Biochemist: The target is an AIG2 family protein from Methanohalobium: MYVFVYGTLKSGCVNSNLLNDADFISSASTIDKYTMLDFGIFPGVVEGNTSKIYGEVYDVDFNTLVSIDEFEGVWFCRDEVRLDNNIIAYMYFLVQIPDAFDNKYEIVESGNWQC

The starting binder is a nanobody, numbered sequentially rather than by an antibody scheme: EVQLLESGGGLVQAGDSLRLSCAASGRTFSKYSMGWFRQAPGKEREFVAAISSVGFVTYYADSVKGRFTISRDNAKNTVYLQMNSLKPEDTAIYYCAATKLLYRRHLRNPENYSYWGQGTQVTVSS

This is the structural model for those sequences.
């Protein structure tokens, strides 16, 4: 199963250890445009027309997918997206802005979040 | 808490246009995605249109695409539904609703909306 990560799960980022048992496939970007928000310590992607989203593709097993779902919690859901390398992968979408970060975010115009 | 009040309903002829407004109370209007729903007699409440709180992305039911336009003015705490080329089948009570959710699938489902207006009647005669 392919997962596309754009935030703290990326290589060299604070939560990349959740992907220790996963196979790195490539860097990639989404075909479609979205809007990426930066909350300081993590980003989130919502529907929008700001930019493509840049990140990394991993091949994960079911146990790893469950661990990522639990890590993302109630604030994110996953759905399939088409990437510029013709892979269809899961990407996590922000469902709601958490109350702790209300009005405390900026738009990432590039679609490329750096930890 | 958000309180919502619809206006602009009425009786019109098929082919006419009508603009609904939904006035929201409070400074927190900009944090809500807004939806329009409608309910005809004897039918379930159905999705018409939604506009997200972030990026102002719009969504429409297939039956109204190309005829209806949702928009919002956060400075006036108001969401609008411009309804063009009205048909008798558009006859319903139209409800404005608000939610903190952002994701397209959630915005189409009336169960995901926390706050509702009282509704405004739209009647389209043939």
């Amino acid at each position: 199963m392919y997962v596309f990560v754009y935030g703290t799960l990326k290589s060299g980022c604070v939560n990349s250890n959740l992907l220790n048992d996963a196979d790195f496939i490539s860097s990639a970007s989404t075909i479609d445009k979205y809007t990426m928000l930066d909350f300081g310590i993590f980003p989130g992607v919502v529907e929008g027309n700001t930019s493509k989203i840049y990140g990394e593709v991993y091949d994960v097993d079911f146990n790893t997918l469950v661990s990522i779902d639990e890590f993302e919690g109630v604030w994110f859901c996953r759905d399939e997206v088409r990437l510029d390398n013709n892979i269809i992968a899961y990407m996590y979408f922000l469902v709601q802005i958490p109350d702790a970060f209300d009005n405390k975010y900026e738009i990432v115009e590039s679609g490329n979040w750096q930890c | 808490e958000v309180q919502l009040l619809e206006s602009g309903g009425g009786l019109v002829q098929a082919g006419d246009s009508l603009r609904l407004s939904c006035a929201a109370s409070g400074r927190t209007f900009s944090k809500y995605s807004m939806g329009w729903f409608r309910q005809a007699p004897g039918k379930e409440r159905e999705f018409v249109a939604a506009i997200s709180s972030v990026g102002f992305v719009t969504y429409y039911a297939d039956s109204v695409k190309g005829r209806f336009t949702i928009s919002r003015d956060n400075a006036k705490n108001t969401v609008y539904l411009q309804m063009n080329s009205l048909k008798p089948e558009d006859t319903a009570i139209y409800y404005c609703a608000a939610t903190k959710l952002l994701y397209r699938r959630h915005l189409r489902n009336p169960e995901n909306y926390s706050y509702w207006g009282q509704g405004t009647q739209v009647t389209v005669s043939s």

Where do they meet?

Structural biologist: The site spans target strand residues such as L37, C77, D79 and F93, and loop residues including E47, V95, Q96, D99 and D102. The nanobody engages it through CDR3, with help from CDR1 and CDR2. All structures and outcomes here are model predictions, untested by experiment. Each trial is compared with the parent, the best design so far.

Biochemist: What does R105->L do in CDR3?

Structural biologist: The predicted effect is neutral, and the parent stays. Arginine forms a salt bridge with target D79, whereas leucine finds no stable partner. The bridge seems dispensable, perhaps because binder Y103 and R104 also engage D79.

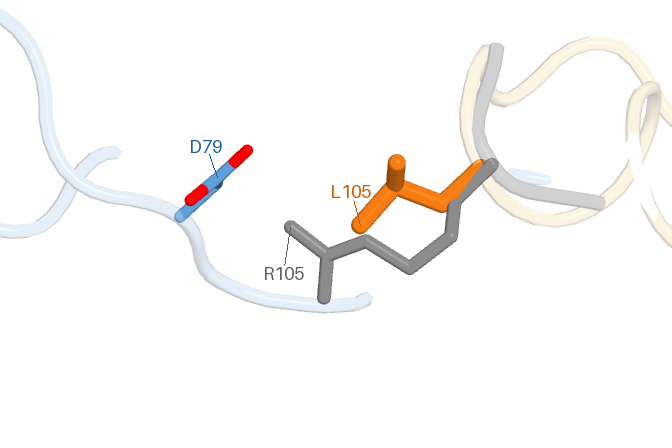
R105->L near target D79, with the old side chain gray, the new one orange and target residues blue. Here and below, any dashes link polar atoms that lie close in one sampled model; some don't hold up in repeat predictions, and the text doesn't count them.

Biochemist: And its neighbor, H106->R?

Structural biologist: Strongly negative. Both side chains rest against target V95, and binder L102 even gains contact with target I97, so the contacts don't explain the drop.

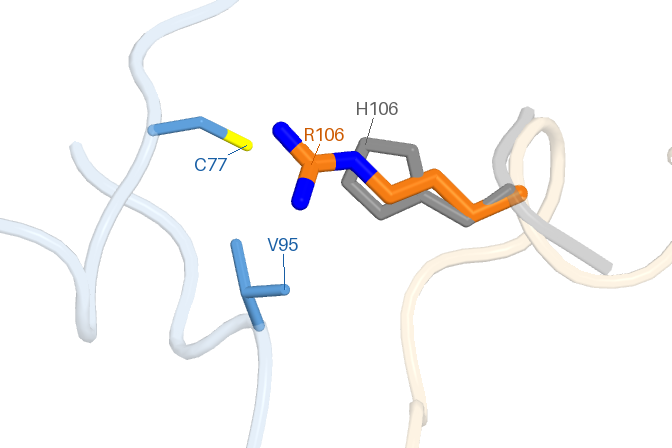
H106->R with target C77 and V95.

Biochemist: What about V54->D in CDR2?

Structural biologist: The predicted effect is negative. Valine lies against target L37; aspartate instead hydrogen-bonds to the backbone of target N49. Other contacts appear, but binder L102 stops packing against target V95. A charge probably suits this hydrophobic spot poorly.

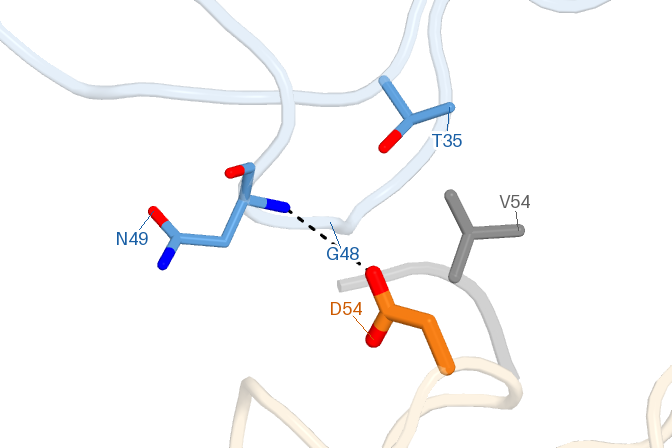
V54->D with target T35, G48 and N49, the old binder overlaid on the new pose.

Biochemist: How does L102->G fare in CDR3?

Structural biologist: It has a strongly negative predicted effect. Leucine packs against target V95 and Q96 while its backbone hydrogen-bonds to that of V95. With glycine, the binder cannot be placed reliably. Losing the side chain and loosening the loop plausibly removes an anchor.

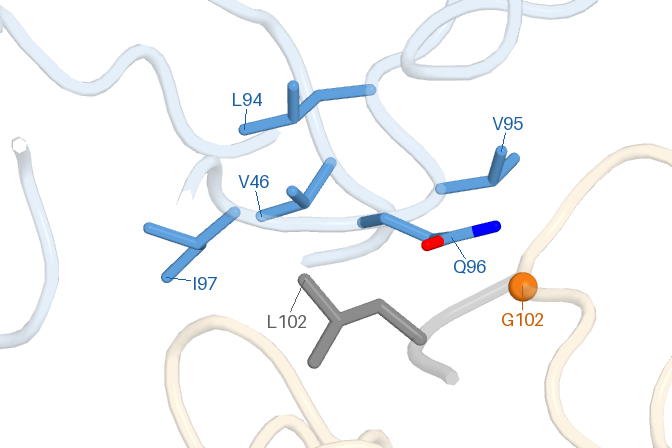
L102->G with target V46 and L94 through I97.

Biochemist: Suppose K31->N, Y59->I, L102->F and R105->S come together.

Structural biologist: Their predicted effect is strongly negative. Binder F102 keeps the backbone bond and spreads onto target V46, L94 and I97. However, N31 in CDR1 gives up the salt bridge to target D102, S105 gives up the one to target D79, and I59 in CDR2 loses a glancing contact with target E47. No single mutation can be blamed.

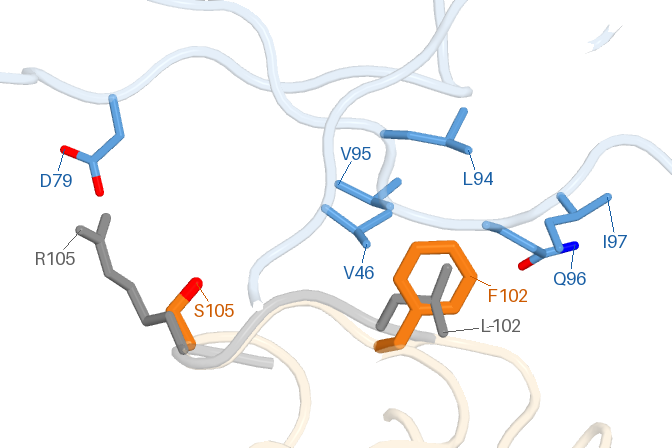
L102->F and R105->S with target V46, D79 and L94 through I97.

Biochemist: What happens with Y103->R in CDR3?

Structural biologist: It comes out neutral, so tyrosine stays. The ring packs against target C77, D79 and F93 and hydrogen-bonds to D79. Arginine still covers C77 and F93, reaches V95, and forms salt bridges with target E47 and D79. Binder R104 loses its own bridge to E47, so gains and losses may cancel.

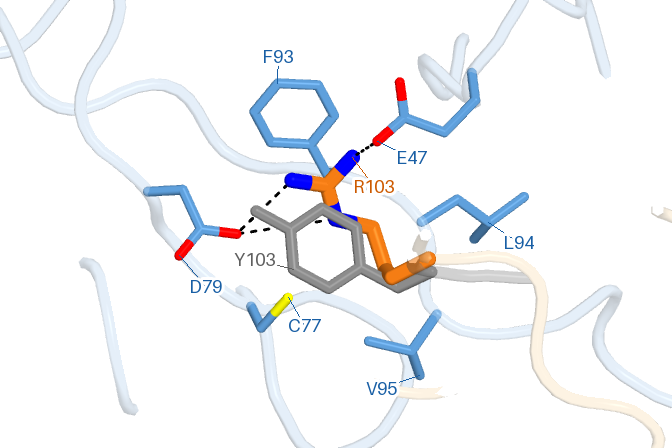
Y103->R with target E47, C77, D79 and F93 through V95.

Biochemist: And V57->I in CDR2?

Structural biologist: The prediction is essentially unchanged. Isoleucine keeps valine's contact with target E47 and extends to G48, with no evident benefit. Valine remains.

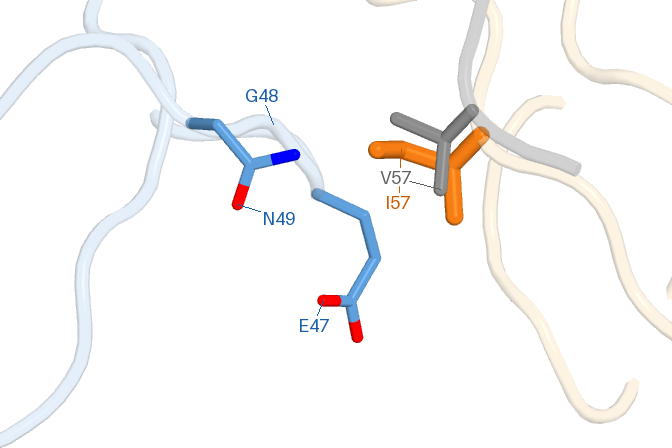
V57->I with target E47, G48 and N49.

Biochemist: What does S52->Q do in the same loop?

Structural biologist: The predicted effect is positive, and this becomes the parent. Serine has no lasting contact, while the longer glutamine hydrogen-bonds to the backbone of target E47. Binder Y59 now packs against and hydrogen-bonds to E47 too, and binder V57 reaches target G48. The extra reach seems to settle CDR2 against this loop.

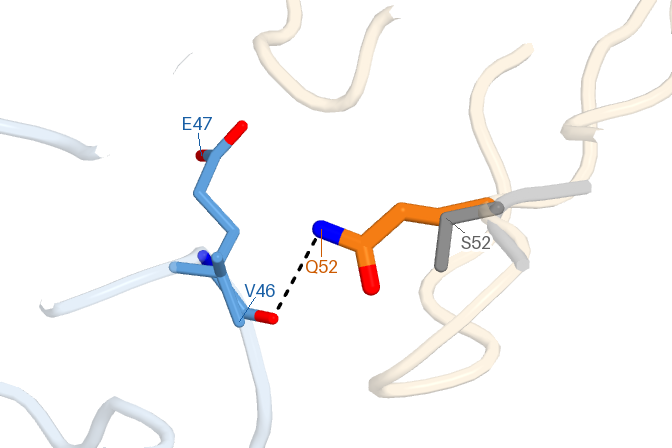
S52->Q with target V46 and E47.

Biochemist: How about L102->I?

Structural biologist: Its predicted effect is negative. Like leucine in this parent, isoleucine touches target V46, L94, V95 and Q96 and makes the backbone bond. But target E47 loses its hydrogen bonds with binder Y59 and R104 and its packing with binder Y103. Branching nearer the backbone may shift the neighboring residues.

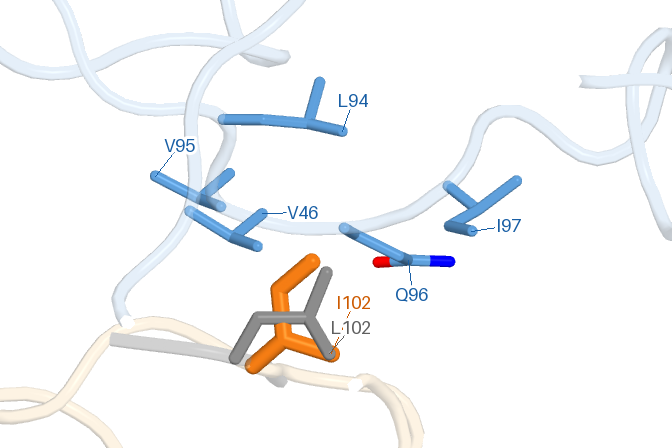
L102->I with target V46 and L94 through I97.

Biochemist: Take V54->I, K100->R, Y103->F and R104->I together.

Structural biologist: The combination is negative in the prediction. Binder I54 extends from target L37 and V46 to I97 and Y105. Binder R100 keeps lysine's salt bridge to target D99 and adds one to target D102. Meanwhile F103 lacks the hydroxyl that bonds to target D79, and I104 cannot form a salt bridge with target E47. Those polar losses may outweigh the gains, though this trial cannot separate them.

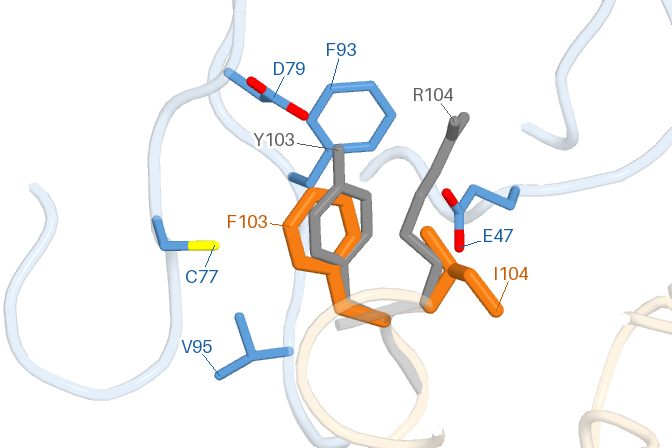
Y103->F and R104->I with target E47, C77, D79, F93 and V95.

Biochemist: And F56->N, L101->E, L102->I and R104->K?

Structural biologist: Together they have a positive predicted effect, and all are carried forward. Binder position 56, in CDR2, has no persistent contact before or after. E101 only grazes target V95 and Q96, where leucine rests on Q96. I102 keeps the backbone bond to V95, and K104 keeps the salt bridge to target E47 while dropping a backbone hydrogen bond. Binder Y103 gains packing with target V95, and binder R105 with target D79, but Y59 lets go of E47.

No mutation can take the credit. Since L102->I alone is unfavorable, its companions either outweigh it or change how it fits.

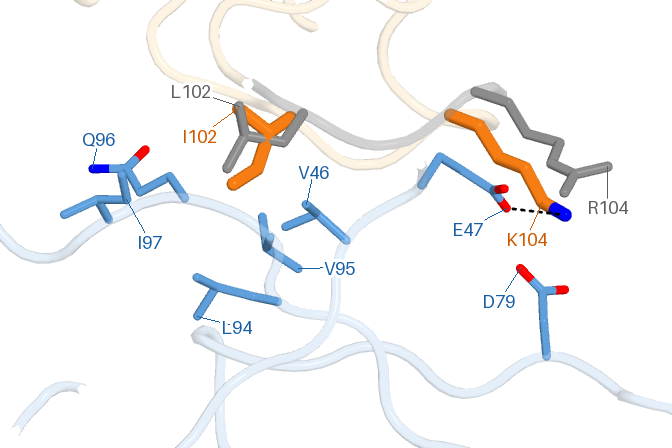
L102->I and R104->K with target V46, E47, D79 and L94 through I97.

Biochemist: What comes of Q52->R?

Structural biologist: A strongly negative predicted effect. Arginine keeps the hydrogen bond to target E47's backbone and adds contact with V46. Yet binder V54 comes off V46, V57 off E47, and Y103 stops packing against target D79. The larger side chain may crowd the interface.

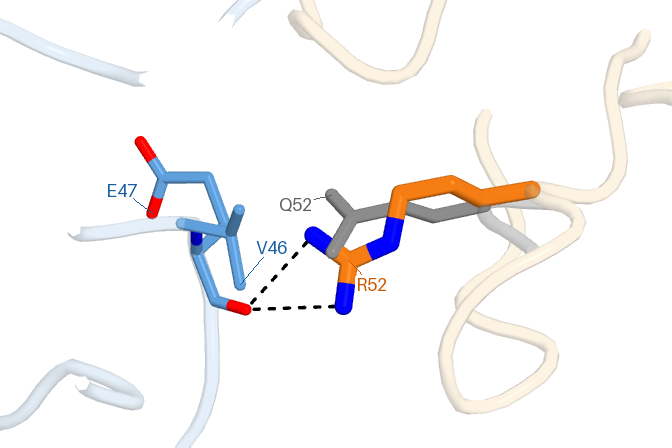
Q52->R with target V46 and E47.

Biochemist: What about V57->L?

Structural biologist: Here the predicted effect is negative. Leucine adds target G48 to valine's contact with E47, while binder Y103 and R105 stop packing against target D79. Isoleucine reaches G48 without penalty in an earlier parent, so shape or context may matter more than size.

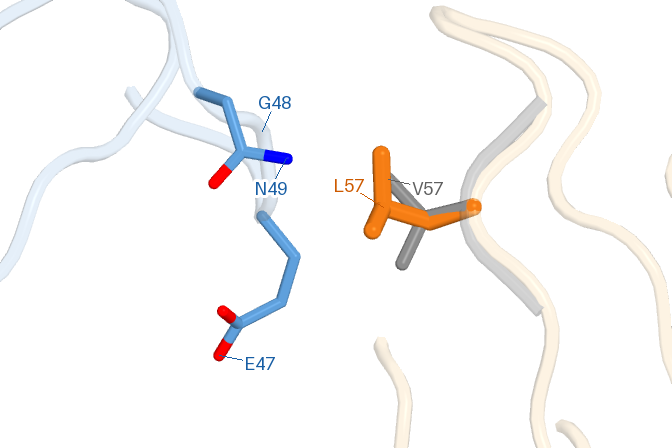
V57->L with target E47, G48 and N49.

Biochemist: And Q52->H?

Structural biologist: That is strongly negative. Histidine leans on target V46 but loses the bond to E47's backbone. As with arginine, binder V57 leaves E47 and Y103 no longer packs against target D79. Because arginine keeps the bond and still fares badly, glutamine's advantage probably lies in its fit as well.

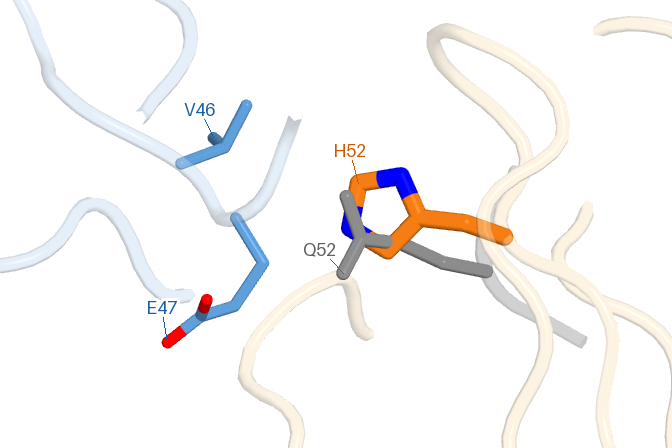
Q52->H with target V46 and E47.

Biochemist: How does Y103->V turn out?

Structural biologist: The predicted effect is strongly negative. Valine retains target C77 and V95 but loses F93 and D79, including the hydrogen bond. Binder K104 also loses its salt bridge to target E47. Given that arginine is tolerated earlier, this position seems to need length and a polar tip.

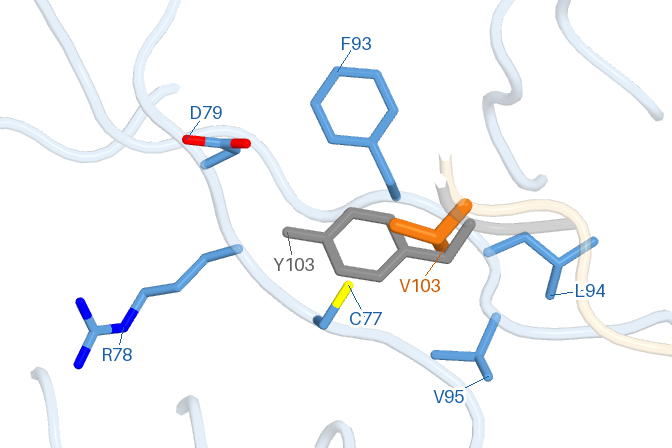
Y103->V with target C77, R78, D79 and F93 through V95.

Biochemist: What does N112->H do in CDR3?

Structural biologist: Its predicted effect is positive, and it is kept. Neither residue makes sustained contact with the target, so the interface offers no explanation. An influence on the loop's shape is only a guess.

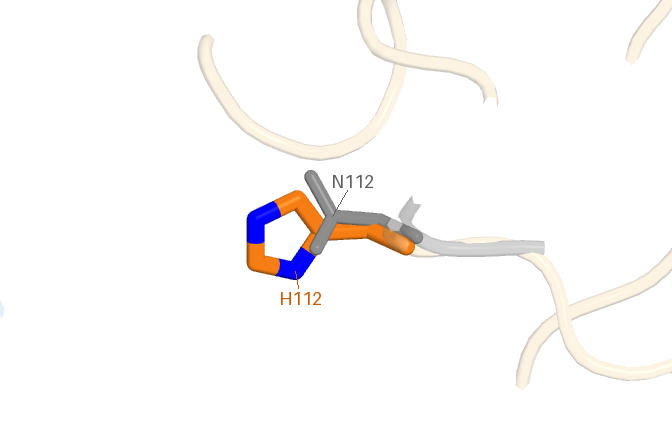
N112->H, with no target residue close enough to be drawn.

Biochemist: Which design is best overall?

Structural biologist: The one carrying S52->Q, F56->N, L101->E, L102->I, R104->K and N112->H. It is predicted to be far better than the start, with a confidently modelled interface: EVQLLESGGGLVQAGDSLRLSCAASGRTFSKYSMGWFRQAPGKEREFVAAIQSVGNVTYYADSVKGRFTISRDNAKNTVYLQMNSLKPEDTAIYYCAATKEIYKRHLRNPEHYSYWGQGTQVTVSS

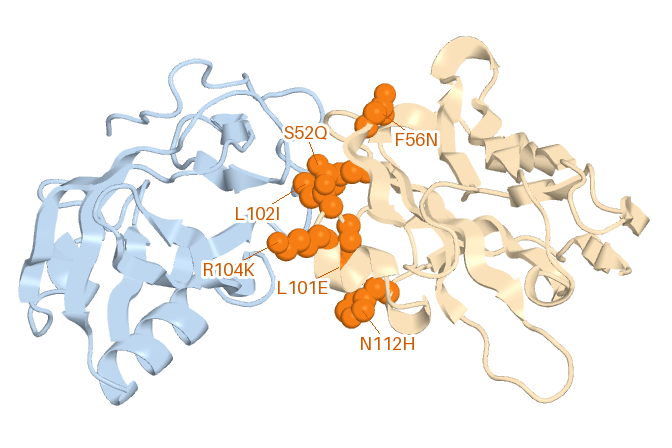
The final complex, with the target pale blue, the binder pale orange and side chains that differ from the start as orange spheres.

Biochemist: So what does this target want from a binder?

Structural biologist: The predictions favor a CDR3 anchored at binder positions 102 and 103. Position 102 wants a hydrophobic side chain against target V46, L94 and Q96, with its backbone bonded to V95: leucine, or isoleucine alongside its companion mutations. Position 103 wants a long residue such as tyrosine, covering target C77 and F93 and offering a polar group to D79. In CDR2, they favor glutamine at 52, reaching target E47's backbone, and valines at 54 and 57.

Around that core, binder K31, K100 and K104 pair with target D102, D99 and E47, though their individual value is never isolated. Binder R105's bridge to D79 appears optional in the starting design, and histidine is favored at binder 112 for unclear reasons.

The predictions argue against glycine at binder 102, valine at 103, aspartate at 54, leucine at 57, arginine at 106, and arginine or histidine at 52. Extra contact at one residue is no guarantee of improvement, especially when its neighbors lose their hold on target E47 or D79.